Editing an antibody Fv against a DUF3299 domain protein

The target is a DUF3299 domain-containing protein from Rhodobacterales.

Target sequence: MHRRHLLMTLPFLAAPALVRAAPGDADAPIKVRDLYTRARGFSDLAQARDGRRISVSGYMAPPLKAQSRFFVLTGRPMAVCPFCESDAEWIEDILPVQTKRIVDPVYYTVGIAARGVLNLGSFTDPETGFVGQMRLTDASFDN

Starting Fv: VH: DVQLQESGPSLVKPSQTLSLTCSVTGDSVSSGYWSWIRKFPGNRLEYMGFVYFINIKFYNPSLKSRISITRDTSKNQYYLDLNSVTTEDTATYYCANSSLRYWGQGTLVTVSA VL: DIVLTQSPATLSVTPGNSVSLSCRASQSIESRLHWYQQKSHESPRLLIKYASTLESGIPSRFSGSGSGTDFTLSINSVETEDFGMYFCQQSYLMPFTFGGGTKLEIK

Predicted structure:
Amino acid sequence: MHRRHLLMTLPFLAAPALVRAAPGDADAPIKVRDLYTRARGFSDLAQARDGRRISVSGYMAPPLKAQSRFFVLTGRPMAVCPFCESDAEWIEDILPVQTKRIVDPVYYTVGIAARGVLNLGSFTDPETGFVGQMRLTDASFDN
Amino acid sequence: DVQLQESGPSLVKPSQTLSLTCSVTGDSVSSGYWSWIRKFPGNRLEYMGFVYFINIKFYNPSLKSRISITRDTSKNQYYLDLNSVTTEDTATYYCANSSLRYWGQGTLVTVSA
Amino acid sequence: DIVLTQSPATLSVTPGNSVSLSCRASQSIESRLHWYQQKSHESPRLLIKYASTLESGIPSRFSGSGSGTDFTLSINSVETEDFGMYFCQQSYLMPFTFGGGTKLEIK
């Protein structure tokens, strides 16, 4: 509420700001798919946010391993482990999340926001054996 | 019809890297995920890991980071590298598709001095 | 890791009789349990997927049942071609794991 009353003072830098909601803005949530190009490379957003703490919205996939500091954030709800379904649609919109604490799983239909430091580059999660090209580290989540 | 075929050496010395190739026909390694499994003497099967069509893989933690699975989409092949092998890595090695419905014939790899 | 315990380790049967093979999971795996046959010098052959779905091309004398932790593979009127090893495999959590197997042999 109070922050909307400051719209008139927003441009302290003397530039009239066009308020735009873009992926990664303070007012717009980042979605898992926003971190990738269509060619499965790192998007411009992902490259700009490498090493920074971000918040990414999505869903918690069923755990790969019980009682671990790891989960996969997905762009859509997944009732089963996305890598365990032989005939399921292959999912591209995933973000590995390495949490501060052992994950207390939430139901896969619950939308969550995962917050952590974005790291681009190859990694192996030592608890689960998951290998990815990007991750959130030092992470937590909430609904 | 999907066919998988393992190839590589049948004998590897301790401390070396075991390297195998899986050649796939009838499907593309650029979609889905592609697995390696091994069967030890005494009929114990162990799932080793997979490579997924995006930049994601899984490696069984029991292999203690000794494993690497890669692919070459231009050759429609994927590969297993297992480094620092010991005699305990003696097994028949299989490649398989995501549903573990289609398996290669298996290749016995003996680790011996 | 999810442990799958198969029993019995060996099952001797006269052809024409029916048998049941057990697979017990260390935790609930819902219906994510698959059955394989492996004969000497062959690759594993998928028989049953998702606890009870018969794989295409597998004879109807094979059937599967169970959910949660307890699963059964049944072979109605065993034929001589059915002798060999049988493995269960779970796809509920990574890593996928296999049971220790049941050897089905002629009595």

The site is mostly loops. One stretch exposes F83, C84, E85, S86 and W90, with P63 to A66 forming a second patch and T128 to V131, partly in a strand, a third. Antibody residues are labelled heavy or light and numbered sequentially along each chain; all others belong to the target.

Every structure here, and every gain, loss or tie, is a computed estimate rather than a measurement. Each step edits the best design so far, called the reference, and is compared with it.

Step 1. Heavy F50Y is strongly disfavored by the calculation. The CDR-H2 phenylalanine lies against target F83, and with tyrosine the complex can no longer be modelled reliably. The only addition is a hydroxyl, which suggests that this nonpolar contact lacks room or a partner for it.

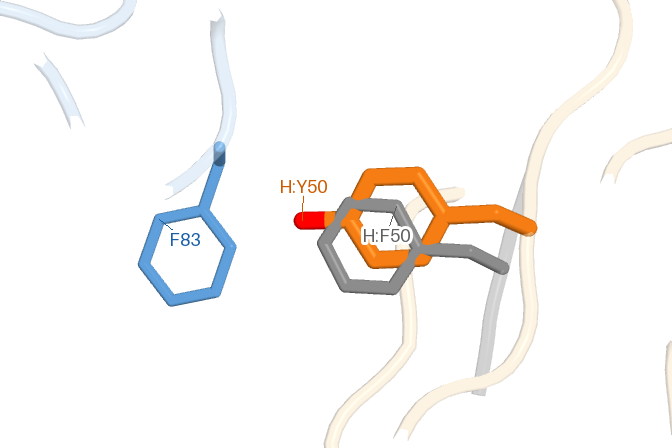
Heavy F50Y beside target F83, with the old side chain gray, the new one orange and target residues blue. Only one of the repeated predictions is pictured each time, with dashes for its possible hydrogen bonds; only those that persist from model to model count as bonds in the text.

Step 2. The calculation strongly disfavors heavy G32D/S99Y with light Y50Q. In the reference, heavy G32 grazes W90, heavy S99 rests on S86, and light Y50 brushes C84 and E85. Two small residues at the interface grow considerably, so crowding is plausible, but no dependable pose emerges and the three effects cannot be separated.

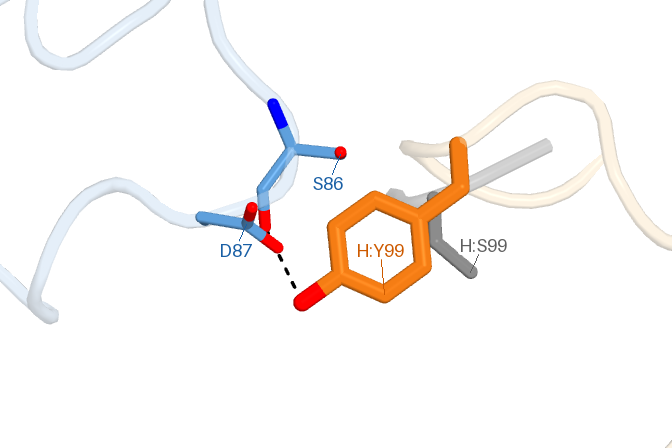
Heavy S99Y with target S86 and D87.

Step 3. Light L93F is favored by the calculation. The CDR-L3 leucine contacts L64 and K65, whereas phenylalanine also reaches P63 and A66. Its broad ring probably covers more of this largely nonpolar loop. Elsewhere, heavy N55 gains a backbone hydrogen bond to Q133. This design becomes the reference.

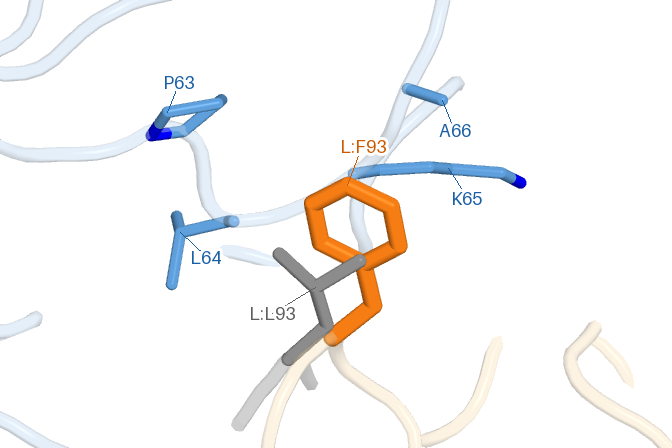
Light L93F with target P63, L64, K65 and A66.

Step 4. Heavy G32D, now alone, is strongly disfavored. The CDR-H1 glycine's faint contact with W90 gives way to an aspartate with no lasting partner, and the bond from heavy N55 to Q133 disappears. Glycine may permit a loop shape that aspartate disturbs, or the charge may suit this acidic region poorly. This edit could by itself account for step 2.

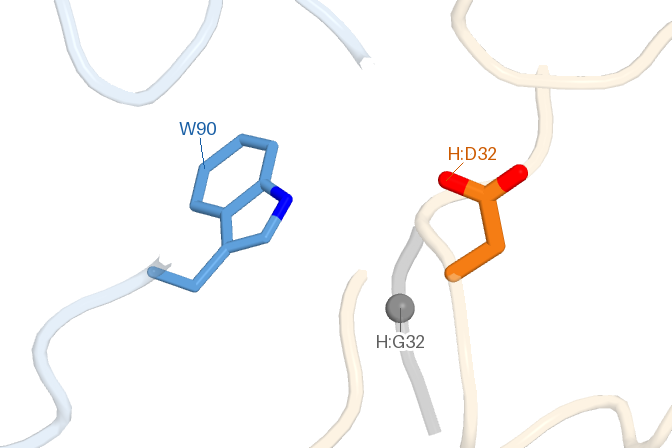
Heavy G32D near target W90.

Step 5. Heavy Y33M/F58Q/Y59S is strongly disfavored by the calculation. In the reference, heavy Y33 lies against F83 and W90 and hydrogen bonds to the F83 backbone. Heavy F58 covers T128 and G129, while heavy Y59 pairs its backbone with G129 and contacts V131. With three rings removed across two patches, the model finds no convincing placement, and no single edit can be blamed.

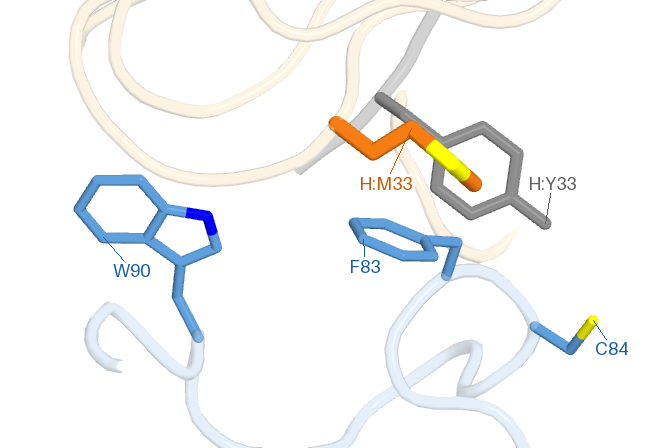
Heavy Y33M with target F83, C84 and W90.

Step 6. Heavy Y52F/I54V/S98P is also strongly disfavored. Heavy F52 still meets F83 and W90 but lacks the tyrosine hydroxyl, and the hydrogen bond to the I91 backbone is gone. The shorter heavy V54 keeps R40 but loses E92, and proline at heavy 98 gives up the serine's weak contacts with S86 and W90. The missing hydrogen bond is a likely contributor, though it is not tested alone.

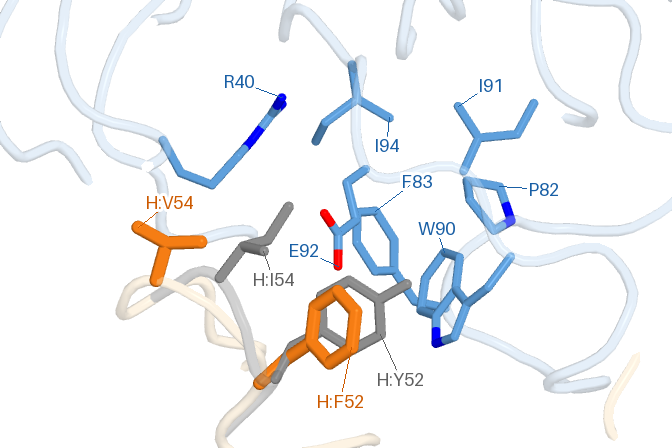
Heavy Y52F/I54V among target R40, F83, W90, I91 and E92.

Step 7. The calculation disfavors heavy S98L. The CDR-H3 serine skims S86 and W90; leucine skims F83 and C84 instead. Meanwhile, heavy Y33 loses its bond to the F83 backbone and heavy F53 leaves E92. The greasy side chain seems to unsettle its neighbors without gaining a firm contact of its own.

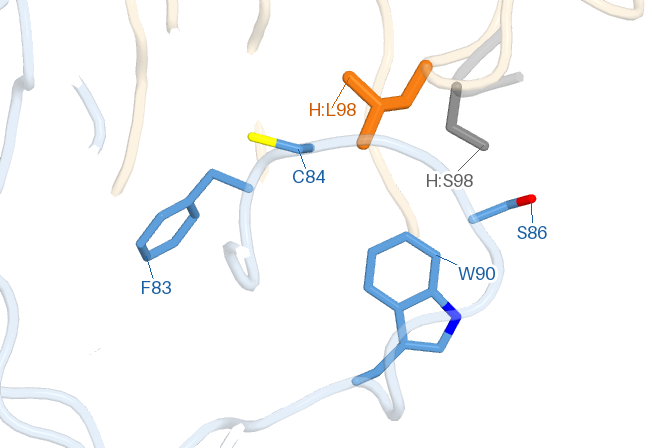
Heavy S98L with target F83, C84, S86 and W90.

Step 8. Heavy I54Y is disfavored by the calculation. Tyrosine contacts R40 and E92 just as isoleucine does, so the extra bulk brings no new partner, and heavy Y33 comes away from W90. The ring may shift the antibody a little, but the local contacts do not explain the result.

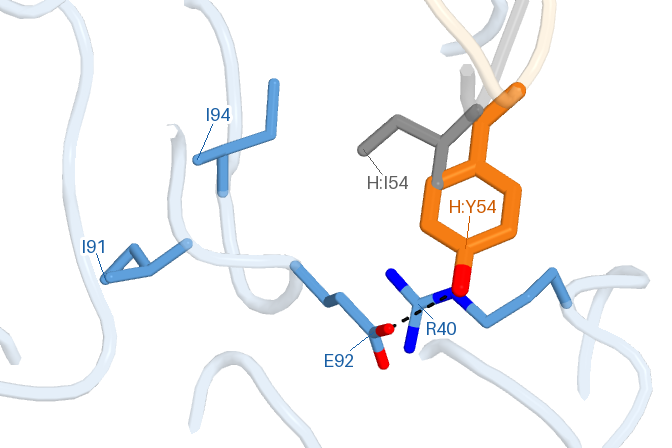
Heavy I54Y with target R40, I91, E92 and I94.

Step 9. Heavy F53V is disfavored. The phenylalanine lies against W90 and E92, and valine holds on to neither. The losses spread to heavy Y33 at W90, heavy N55 at Q133 and heavy I56 at F83. A large ring here appears to help seat the surrounding loop.

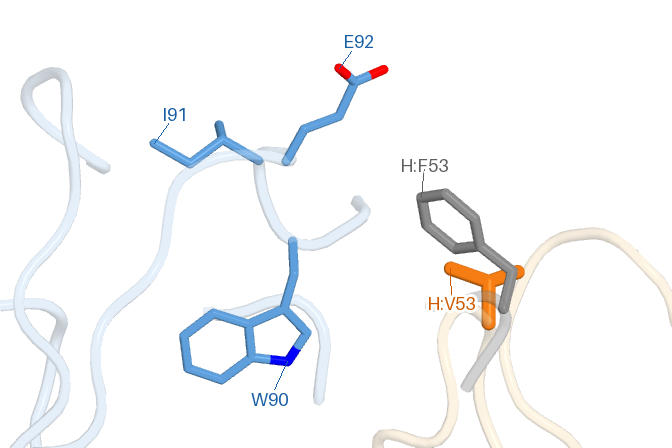
Heavy F53V with target W90, I91 and E92.

Step 10. Heavy G32S/N55G with light S91N is disfavored by the calculation. Heavy 32 trades a faint contact with W90 for one with S86. Heavy G55 keeps the backbone bond to Q133 but no longer packs against it. Light N91 hydrogen bonds to the backbone of C84, which serine only grazed. A new hydrogen bond thus does not guarantee a better design when other positions change with it.

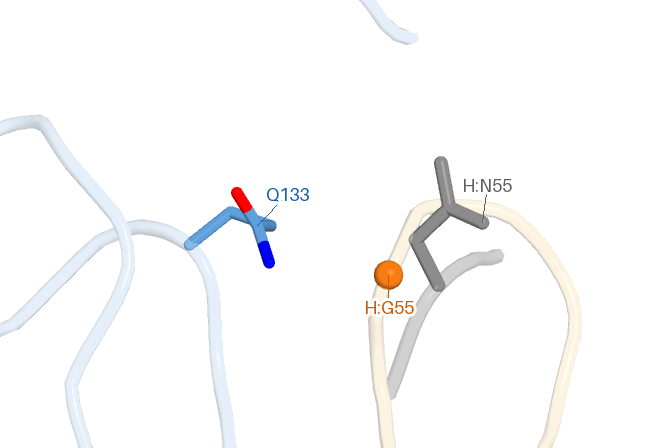
Heavy N55G beside target Q133.

Step 11. The calculation strongly disfavors heavy F50Y/I54Y/I56Y. In the reference, heavy F50 meets F83, heavy I54 meets R40 and E92, and heavy I56 nestles among F83, I94 and F130. The variant has no reliable pose. Tyrosine could overfill position 56, but the other two edits are each already disfavored alone, so this says little about it.

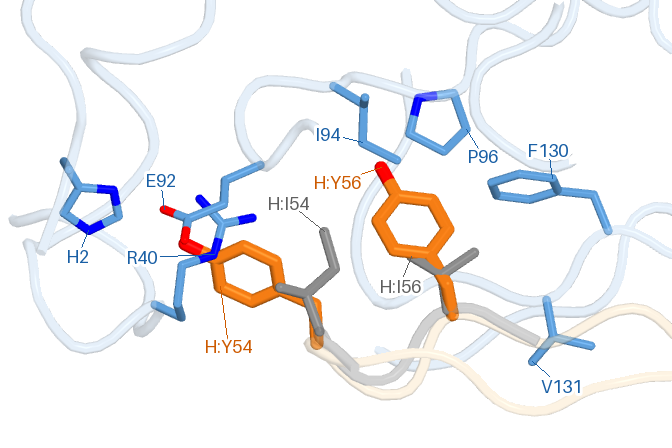
Heavy I54Y/I56Y laid onto the earlier design's pose, near target R40, E92, I94, F130 and V131.

Step 12. Heavy S98N with light R32K/F93V is strongly disfavored. Light R32 rests on V80 and forms a salt bridge with E85; lysine keeps the charge but only brushes both. Light V93 grazes P63, L64 and C84 in place of the ring's full cover of P63 to A66. Heavy N98 makes only weak contacts, with E85 and S86, while heavy Y33 and F53 both lose interactions. The shorter light-chain side chains probably fall short of their partners, although their shares of the loss are unknown.

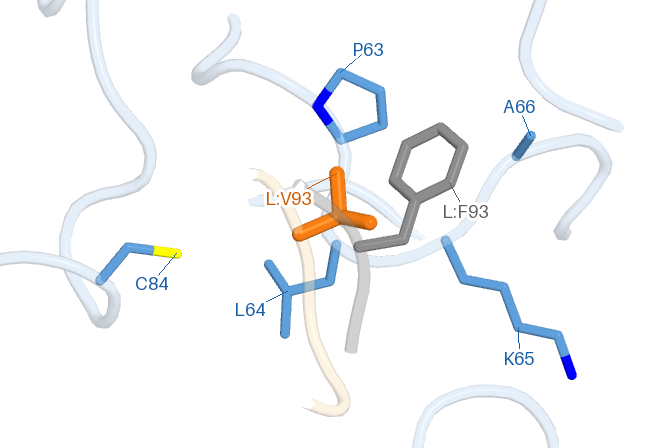
Light F93V with target P63, L64, K65, A66 and C84.

Step 13. Heavy Y33S/S98D with light Y50N is favored by the calculation. Heavy S33 gives up the tyrosine's hydrogen bond and its packing on F83 and W90. Light N50 only grazes E85, which light Y50 packs against and hydrogen bonds to in the reference, and heavy N55 stops packing on Q133. In return, heavy D98 settles against S86, and two framework salt bridges appear, from light K49 to E85 and from light D1 to K65. Removing two bulky rings may let the Fv shift enough to form these pairs, but no edit can be credited individually. All three carry forward into the new reference.

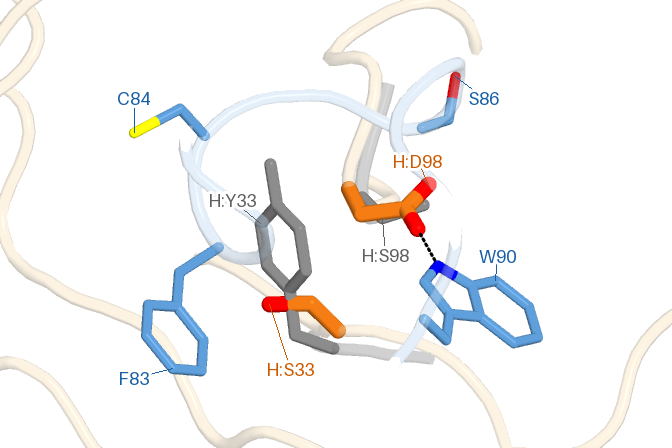
Heavy Y33S/S98D with target F83, C84, S86 and W90.

Step 14. Heavy S31I/G32I with light R32M is strongly disfavored, and its pose is uncertain. Heavy S31 rests on W90 in the reference, with G32 just alongside, so two branched side chains may crowd that ring. Methionine also cannot replace the salt bridge from light R32 to E85. Either change could contribute.

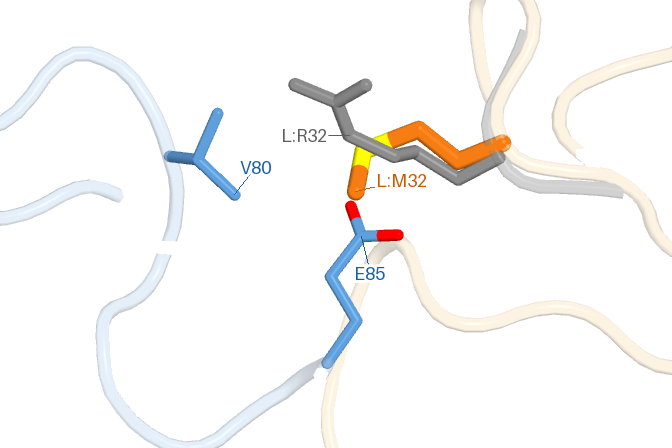
Light R32M laid onto the earlier design's pose, beside target V80 and E85.

Step 15. The calculation strongly disfavors heavy Y52S/I54L/F58Y. Serine removes the ring that spans F83 and W90 and is probably too short to reach the I91 backbone. Leucine changes the shape facing R40 and E92, and tyrosine adds a hydroxyl near T128 and G129. No trustworthy complex results. Heavy 52 is the most drastic change and so the natural suspect, but that is an inference.

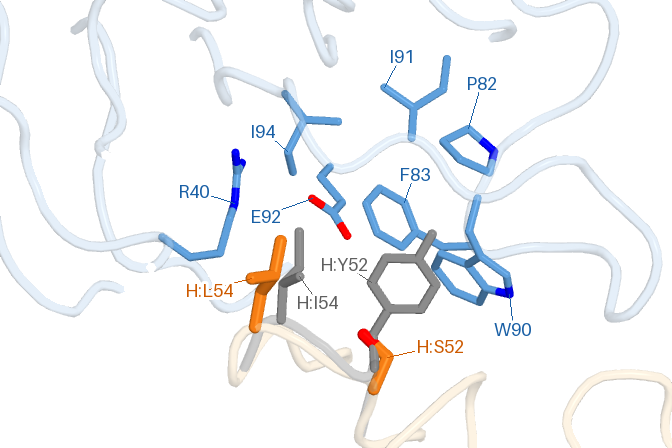
Heavy Y52S/I54L among target R40, F83, W90, I91 and E92.

Step 16. Heavy F58P/Y59F with light Y92F is strongly disfavored by the calculation. In the reference, heavy F58 covers T128 and G129, between the backbone bonds of heavy K57 to V131 and heavy Y59 to G129. Proline removes the ring and could distort this strand-like pairing. The other edits each delete a hydroxyl, at light 92 from a residue that only skims P63 and C84. With no reliable pose, the cause stays open.

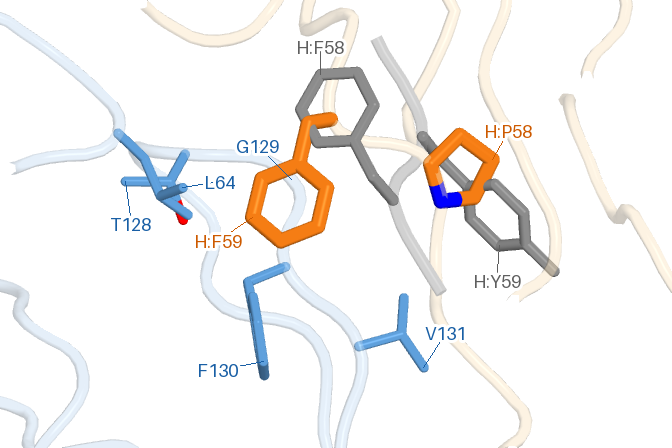
Heavy F58P/Y59F laid onto the earlier design's pose, near target L64 and T128 to V131.

The best design overall comes from step 13 and carries heavy Y33S/S98D and light Y50N/L93F. The calculation strongly favors it over the start and models its interface with confidence.

Final Fv: VH: DVQLQESGPSLVKPSQTLSLTCSVTGDSVSSGSWSWIRKFPGNRLEYMGFVYFINIKFYNPSLKSRISITRDTSKNQYYLDLNSVTTEDTATYYCANDSLRYWGQGTLVTVSA VL: DIVLTQSPATLSVTPGNSVSLSCRASQSIESRLHWYQQKSHESPRLLIKNASTLESGIPSRFSGSGSGTDFTLSINSVETEDFGMYFCQQSYFMPFTFGGGTKLEIK

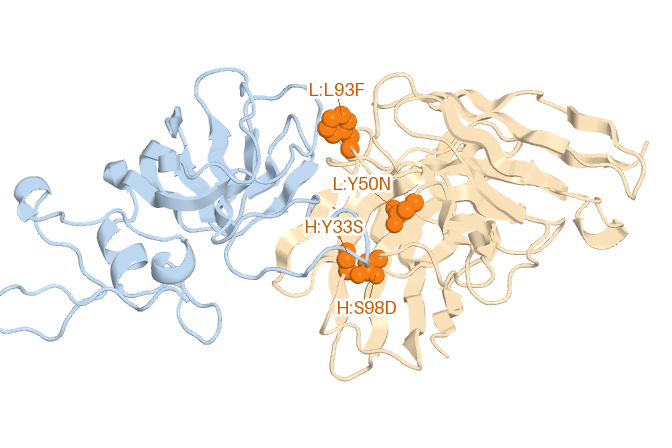
The final complex, with the target pale blue, the Fv pale orange and side chains that differ from the start as orange spheres.

Against this target, the predictions favor an interface built on CDR-H2. Heavy F50, Y52 and F53 supply rings for F83 and W90, with the Y52 hydroxyl reaching the I91 backbone. Isoleucines at heavy 54 and 56 fit the neighboring surface, and heavy 57 to 59 run along T128 to V131, held by backbone bonds. On the light chain, the predictions favor a ring at 93 over P63 to A66, beside the backbone bond from light M94 to L64. They also keep light R32 against E85. Smaller residues at heavy 33 and light 50, with aspartate at heavy 98, are favored as a set, and come with salt bridges from light K49 and D1.

The predictions argue against tyrosine at heavy 50 or 54, valine at heavy 53, leucine at heavy 98 and aspartate in place of heavy G32. Less certainly, since these edits come only in combinations, they advise against replacing heavy Y52, heavy F58 or light R32.